The target is the C-terminal domain protein of a transcriptional regulator from Bacteroidota.

Target sequence: MSHTGIEQELSHREAEILKRLCENRNQVVNTQNILLDLWGDDSFFNSRSLHVFITKLRHKLSKDERIRIVNVRGIGYKLIIN

Starting minibinder: MPKSKKEKKVFRLARQLFSILLAALSGKIDKKEAISIVKSRLKEIEKLIKSDPELKEKVESMIDAVVYLLIGLIEQAEEEEQ

Folding the sequences together gives this model.
Amino acid sequence: MSHTGIEQELSHREAEILKRLCENRNQVVNTQNILLDLWGDDSFFNSRSLHVFITKLRHKLSKDERIRIVNVRGIGYKLIIN
Amino acid sequence: MPKSKKEKKVFRLARQLFSILLAALSGKIDKKEAISIVKSRLKEIEKLIKSDPELKEKVESMIDAVVYLLIGLIEQAEEEEQ
């Protein structure tokens, strides 16, 4: 039927996070490394901001059930493509 | 400050941030001023929970909701500047 090319646009920060996860797909990207790279520090507020952006990405990517972003607790995030 | 009073203060501050964010999103107060106040109050919360991992965990979901609304308010304010 209709192509799904009309997806909700990613914010700049969402795109930067997704890029890093895709470049390391199927491997855990450490939370602190993402925060230091994109926010400049790993403060509590920035860690919650990252969590919120991950939630937004999960929602925007939910159309493709092969794509999952998993939280490896205490370590980081991993993008899985099956 | 006793642990139970600190916990009550943190949750009270977080609830106040929801009120500020909702007022700004409905146009009742200035968006840029609300963003500044909320960011300042989040730093205050961070100081209160800095050395208390149990309280950090208890308040995380509420802070995530505040941050979610704040990010949306920031995006809305940026769109209005165009």
């Amino acid at each position: 039927m209709s192509h799904t090319g009309i997806e909700q646009e990613l914010s700049h920060r969402e795109a930067e996070i997704l890029k890093r996860l895709c470049e390391n797909r199927n491997q855990v990207v450490n939370t602190q490394n993402i925060l230091l790279d994109l926010w400049g520090d790993d403060s509590f507020f920035n860690s919650r901001s990252l969590h919120v952006f991950i939630t937004k990405l999960r929602h925007k990517l939910s159309k493709d059930e092969r794509i999952r972003i998993v939280n490896v607790r205490g370590i980081g995030y991993k993008l899985i493509i099956n | 400050m006793p642990k139970s009073k600190k916990e009550k203060k943190v949750f009270r501050l977080a609830r106040q941030l929801f009120s500020i964010l909702l007022a700004a999103l409905s146009g009742k107060i200035d968006k840029k001023e609300a963003i500044s106040i909320v960011k300042s109050r989040l730093k205050e919360i961070e100081k209160l929970i800095k050395s208390d991992p149990e309280l950090k965990e208890k308040v995380e979901s509420m802070i995530d909701a505040v941050v979610y609304l704040l990010i949306g308010l920031i995006e809305q304010a940026e769109e209005e500047e165009q």

All structures and binding effects described here are inferred by computation, not observed in experiments.

The first variant swaps I71V in the binder's third helix and scores below the starting design. Isoleucine lies against the target's V52 and F53, whereas valine, one carbon shorter, keeps only F53. The smaller side chain probably covers too little of this hydrophobic patch, and the start remains the working design.

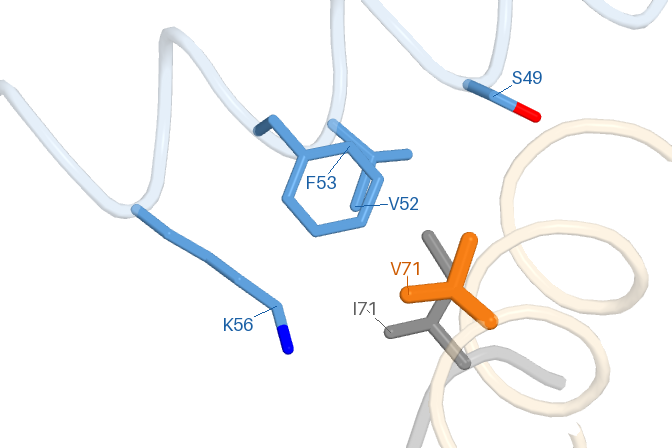
The I71V swap near target S49, V52, F53 and K56, with the old side chain gray, the new one orange and target residues blue. In every panel, a dashed line is a polar contact in that particular model; the text follows the consensus of the predictions, so the two can differ.

D64N, also in the third helix, scores below the working design. Aspartate forms a salt bridge with target R48 and rests against target H51. Asparagine keeps the H51 contact but offers R48 only a neutral hydrogen bond. Although binder I71 gains a contact with target S49, this apparently cannot make up for the missing charge.

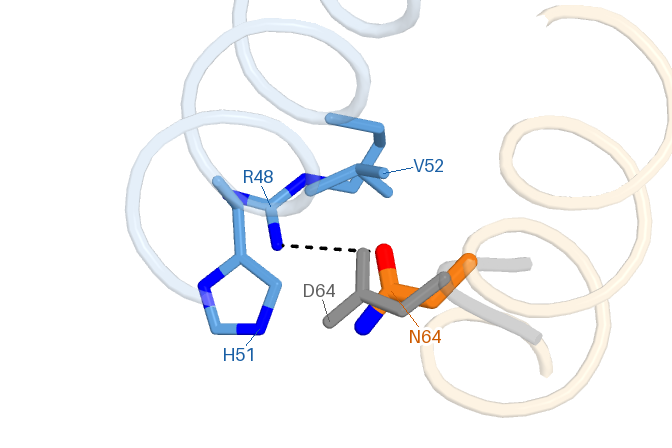
D64N beside target R48, H51 and V52.

A variant combining L42I, K56L, E60D and V67A scores far below the working design. It cannot be placed reliably on the target, so only the old contacts can guide an explanation. Binder L42, in the second helix, meets target F45, and binder K56, in the third, meets target F44. Further along, E60 pairs with target R48, and V67 sits among target F45, R48, S49 and V52. Shortening the last two side chains could loosen the center of the interface, but no single swap can be blamed.

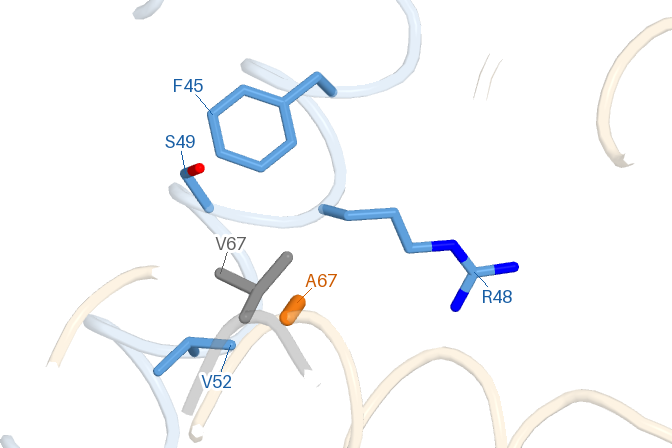
V67A among target F45, R48, S49 and V52.

With K56Q, the binder scores above the working design, and the swap is carried forward. Lysine and glutamine both lie against target F44, so the contacts do not explain the gain. Removing a positive charge near a target surface rich in arginine and lysine is one possible reason.

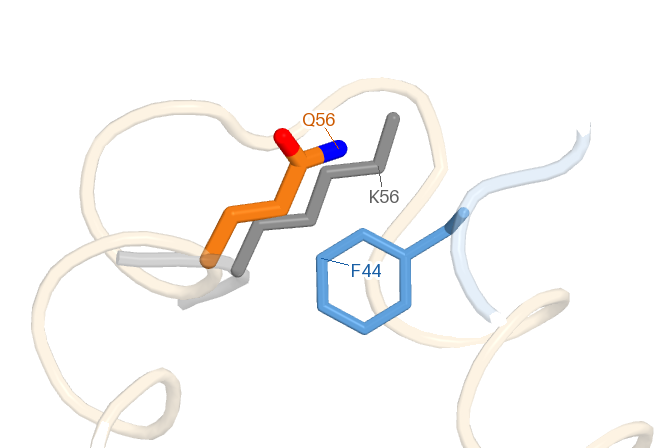
Binder K56Q next to target F44.

Together, E46V, I49K, L70M and E75Y score far below the working design. The model gives no dependable arrangement for this complex. Beforehand, binder E46 and I49, in the second helix, both touch target F44, and E46 also hydrogen-bonds to its backbone. In the third helix, L70 meets target F45, while E75 only grazes target S11 and K56. Valine cannot make the side-chain hydrogen bond, and lysine brings a charge to a hydrophobic contact. Either could contribute to the drop.

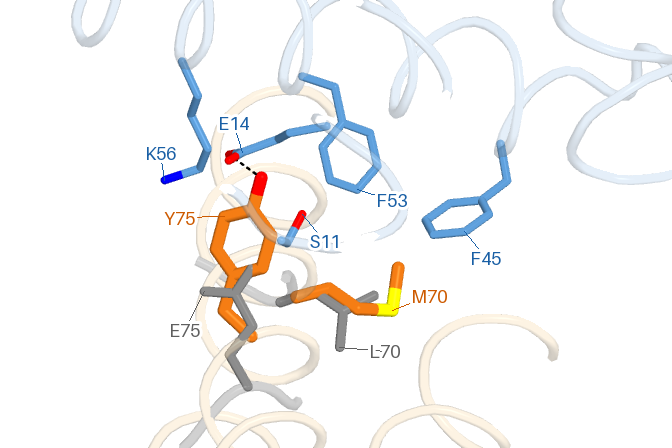
E75Y and L70M with target S11, E14, F45, F53 and K56.

On its own, I71F scores below the working design. The ring keeps the contact with target F53 and reaches target S49, but gives up target V52. As with valine at this position, the lower score accompanies a loss of V52, which suggests that added bulk is of little use unless it covers the patch.

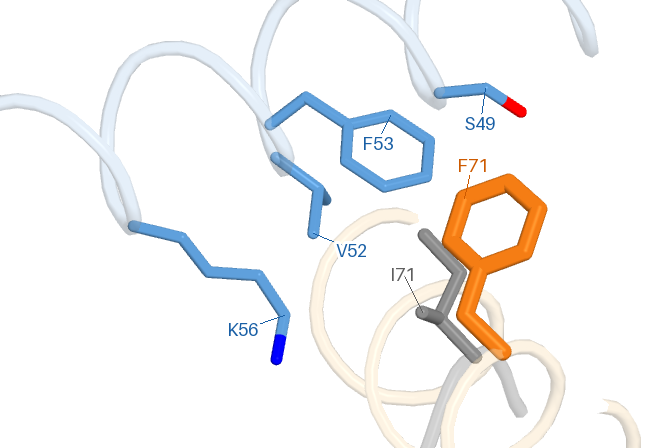
I71F facing target S49, V52, F53 and K56.

The next variant joins A65G, V67L, I71F and E79K, all in the third helix, and scores above the working design, which it replaces. Binder F71 now spans target S49, V52 and F53. L67 touches only target R48, where valine also reached F45, S49 and V52. Position 65 has no lasting target contact in either form, and K79 just brushes target E9. Elsewhere, binder E46 loses both its hydrogen bond and its packing with target F44.

The phenylalanine that lowered the score alone thus belongs to a favorable combination. The accompanying swaps may shift the helix enough for the ring to reach target V52, though the gain cannot be assigned to any one of them.

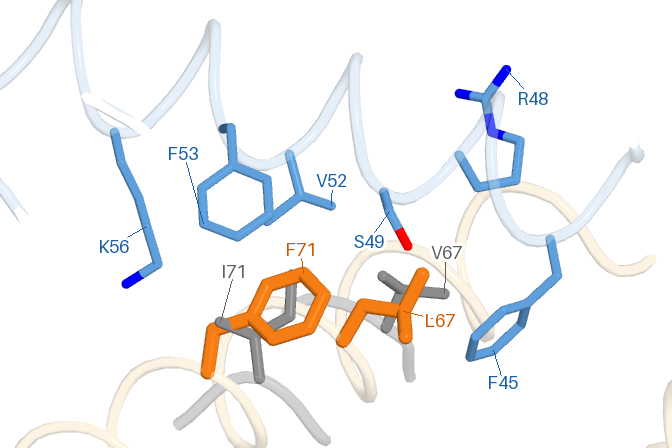
V67L and I71F with target F45, R48, S49, V52, F53 and K56.

L67M scores below the new working design. Methionine retains leucine's contact with target R48 and adds target F45 and S49, so lost contacts are not the explanation. Its flexible chain may cost more to hold in place than a branched one. Touching more of the target does not necessarily improve predicted binding.

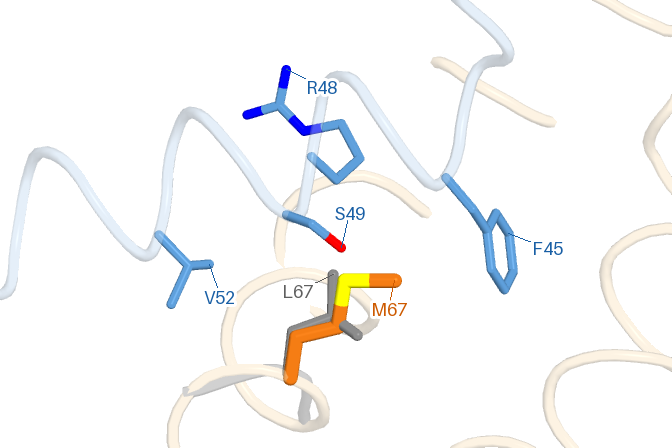
L67M near target F45, R48, S49 and V52.

The set E46K, I49M, D64Q and K79I scores far below the working design. Where this variant would sit is uncertain. In the working design, binder E46 lies against target F45, I49 against target F44, and K79 lightly against target E9. Binder D64 touches target V52 and forms its salt bridge with R48. Glutamine removes that charge, as asparagine did, and E46K turns another acid into a base. Both may be unwelcome on this basic surface, although their effects are not separated from the other swaps.

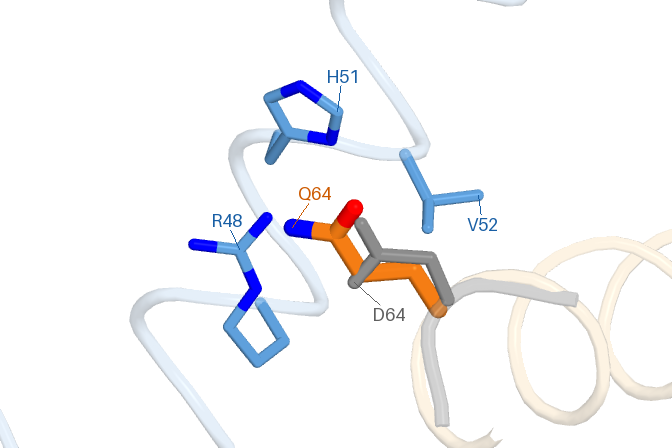
D64Q near target R48, H51 and V52, with the variant laid onto the earlier design's pose.

G72T, in the third helix, scores above the working design and is kept. Glycine has no side chain and only skims target K56, whereas threonine forms a hydrogen bond with that lysine. This polar contact, just beside the hydrophobic patch covered by binder F71, is the likely source of the gain.

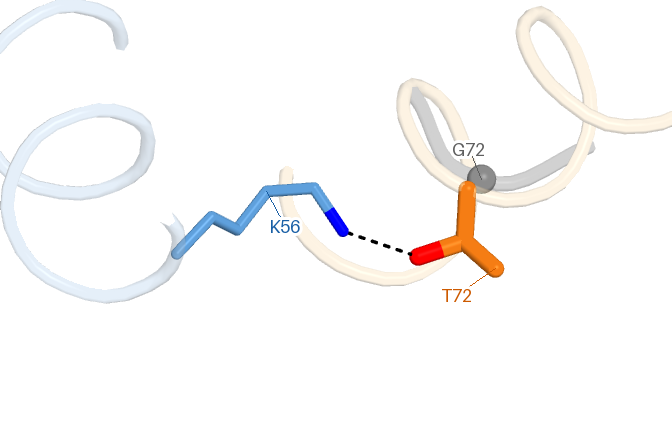
Binder G72T beside target K56.

Swapping F71M gives a variant that scores below the working design. Both side chains touch target S49, V52, F53 and K56, so the difference is not in which residues they reach. In this setting, a flat, rigid ring may fit the patch more closely than a flexible chain.

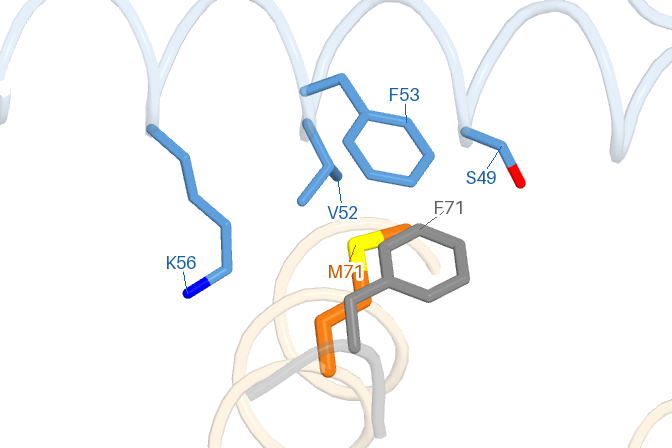
F71M against target S49, V52, F53 and K56.

A variant carrying L42I, Q56Y, E60W and D64Y scores far below the working design. No trustworthy model of its complex emerges. The swaps alter binder L42 and Q56, which meet target F45 and F44 respectively, and replace both acids that pair with target R48. Tryptophan and tyrosine cannot form those salt bridges and need much more room. Lost charge and crowding are plausible causes, but neither is tested alone here.

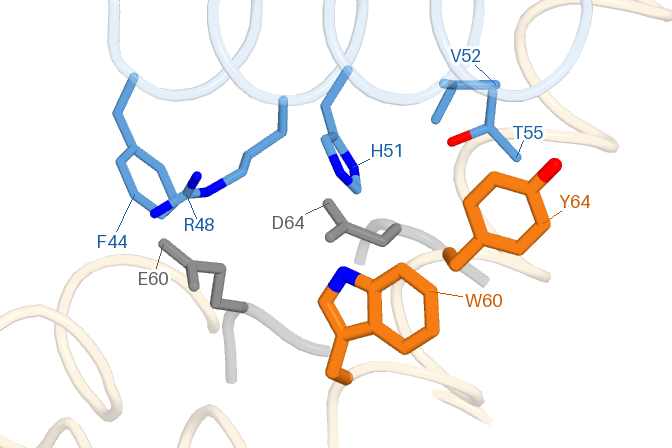
D64Y and E60W with target F44, R48, H51, V52 and T55.

L25F scores about level with the working design and is not adopted. This position in the binder's first helix has no persistent contact with the target as either leucine or phenylalanine, so the larger ring adds nothing to the interface.

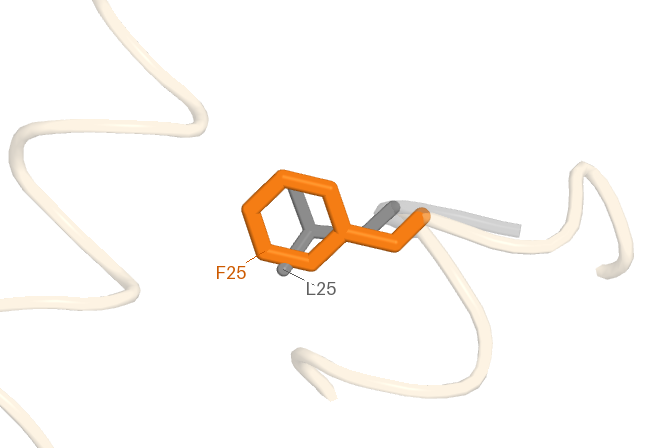
L25F, with no target residue close enough to be drawn.

R41K, in the second helix, also scores about the same as the working design, which keeps its arginine. The swap preserves the positive charge, and neither side chain engages the target steadily.

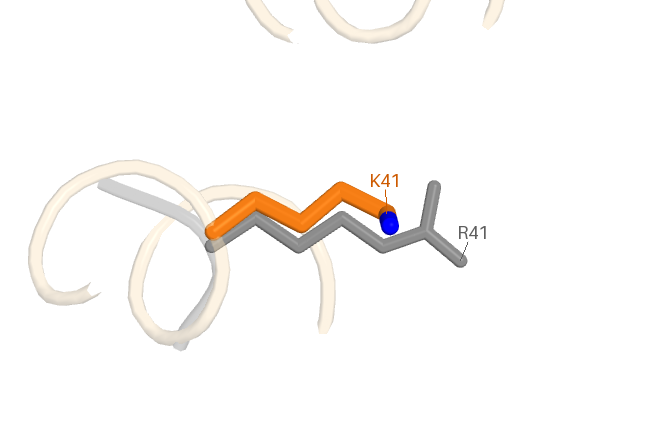
R41K, with no target residue near enough to show.

Combining I45V, I63L, L67R and F71L yields a variant that scores far below the working design. Its position on the target is unresolved. Previously, binder I45 and I63 both touch target F45, I63 and L67 flank target R48, and F71 covers the patch around target V52 and F53. Arginine at binder position 67 would put a positive charge beside R48, while the other swaps shrink or reshape hydrophobic contacts. Repulsion and poorer packing could both be involved.

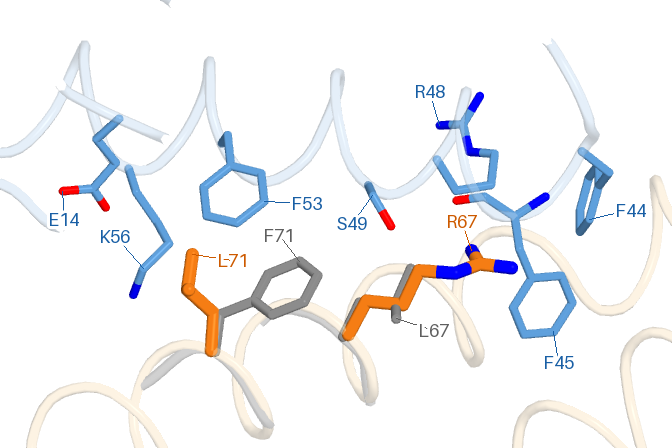
F71L and L67R with target E14, F44, F45, R48, S49, F53 and K56, the variant laid onto the earlier design's pose.

I49W, Q56S, D64V and E75R together score far below the working design. Again, the new contacts cannot be read with confidence. Binder I49 and Q56 both lie against target F44, and one becomes much larger while the other shrinks. D64V removes a salt bridge with target R48. Binder E75 has mixed surroundings, pairing with target K60 but lying near the like-charged target E14. Arginine might relieve that repulsion, yet would forfeit the K60 bridge. The share of each swap in the loss is unknown.

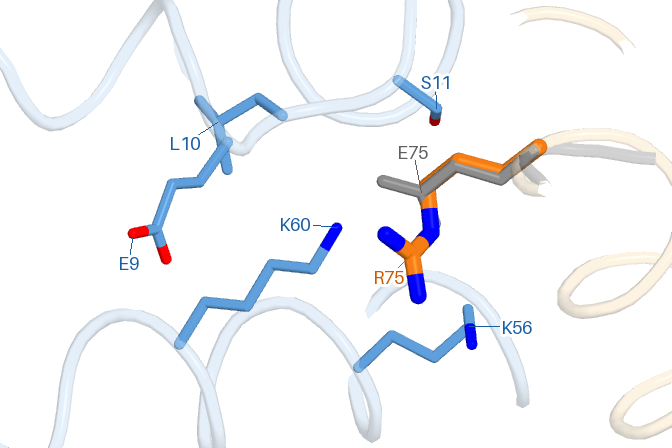
E75R near target E9, L10, S11, K56 and K60, with the variant laid onto the earlier design's pose.

With Y68F, in the third helix, the binder scores on a par with the working design, and tyrosine stays. Either ring rests against target V52 and K56, which suggests that the hydroxyl contributes little.

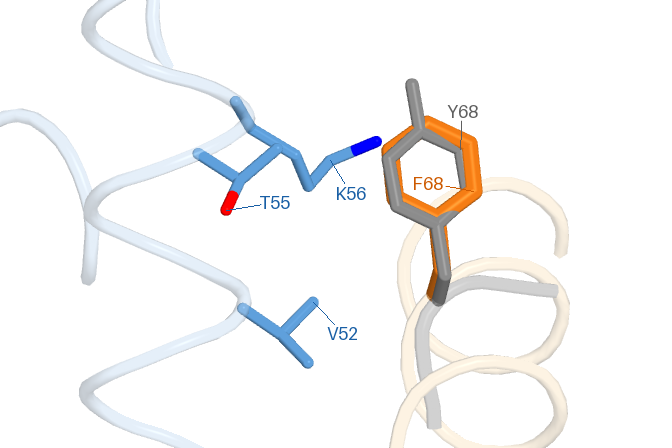
Y68F beside target V52, T55 and K56.

S4T, in the first helix, scores much the same as the working design and is left out. Neither serine nor threonine holds a contact with the target. Binder I63 picks up a contact with target F44 in this model, without evident benefit.

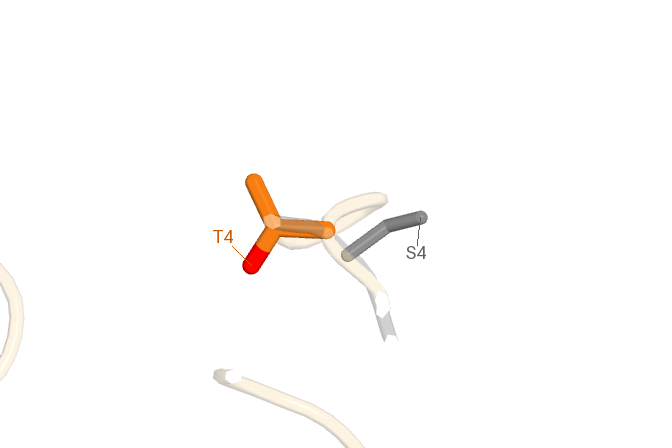
S4T, with no target residue within drawing range.

The best design overall carries K56Q, A65G, V67L, I71F, G72T and E79K. It scores far above the start, and its interface is predicted with confidence.

Final sequence: MPKSKKEKKVFRLARQLFSILLAALSGKIDKKEAISIVKSRLKEIEKLIKSDPELQEKVESMIDGVLYLLFTLIEQAEKEEQ

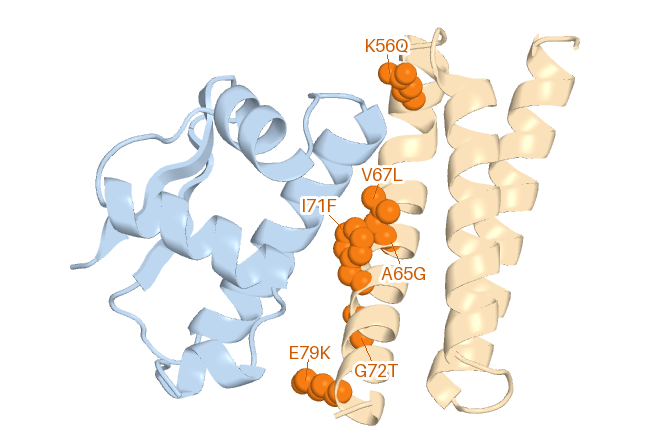
The final complex, with the target pale blue, the binder pale orange and side chains that differ from the start as orange spheres.

The predictions favor a binder whose second and third helices cover the target's exposed hydrophobic residues and complement its positive charges. Binder L42, I45, E46 and I63 surround target F45, while I49 and Q56 meet target F44, with neutral glutamine preferred to lysine at position 56. Target R48 is served by acids at binder positions 60 and 64, with the clearest evidence for aspartate at 64. Beside them, binder position 67 favors leucine over methionine.

The patch around target V52 and F53 calls for a hydrophobic side chain at binder position 71 that reaches both. Phenylalanine is favored in the final setting, though not as a lone swap in the earlier one. Either tyrosine or phenylalanine serves at binder position 68, threonine at 72 supplies a hydrogen bond to target K56, and glutamate at 75 pairs with target K60. The predictions discourage neutralizing binder D64, shortening position 71 to valine, and placing methionine at 67 or 71. Every combination that removes an acid paired with target R48, or puts arginine beside it at binder position 67, scores far lower, while the single swaps away from the interface make little difference.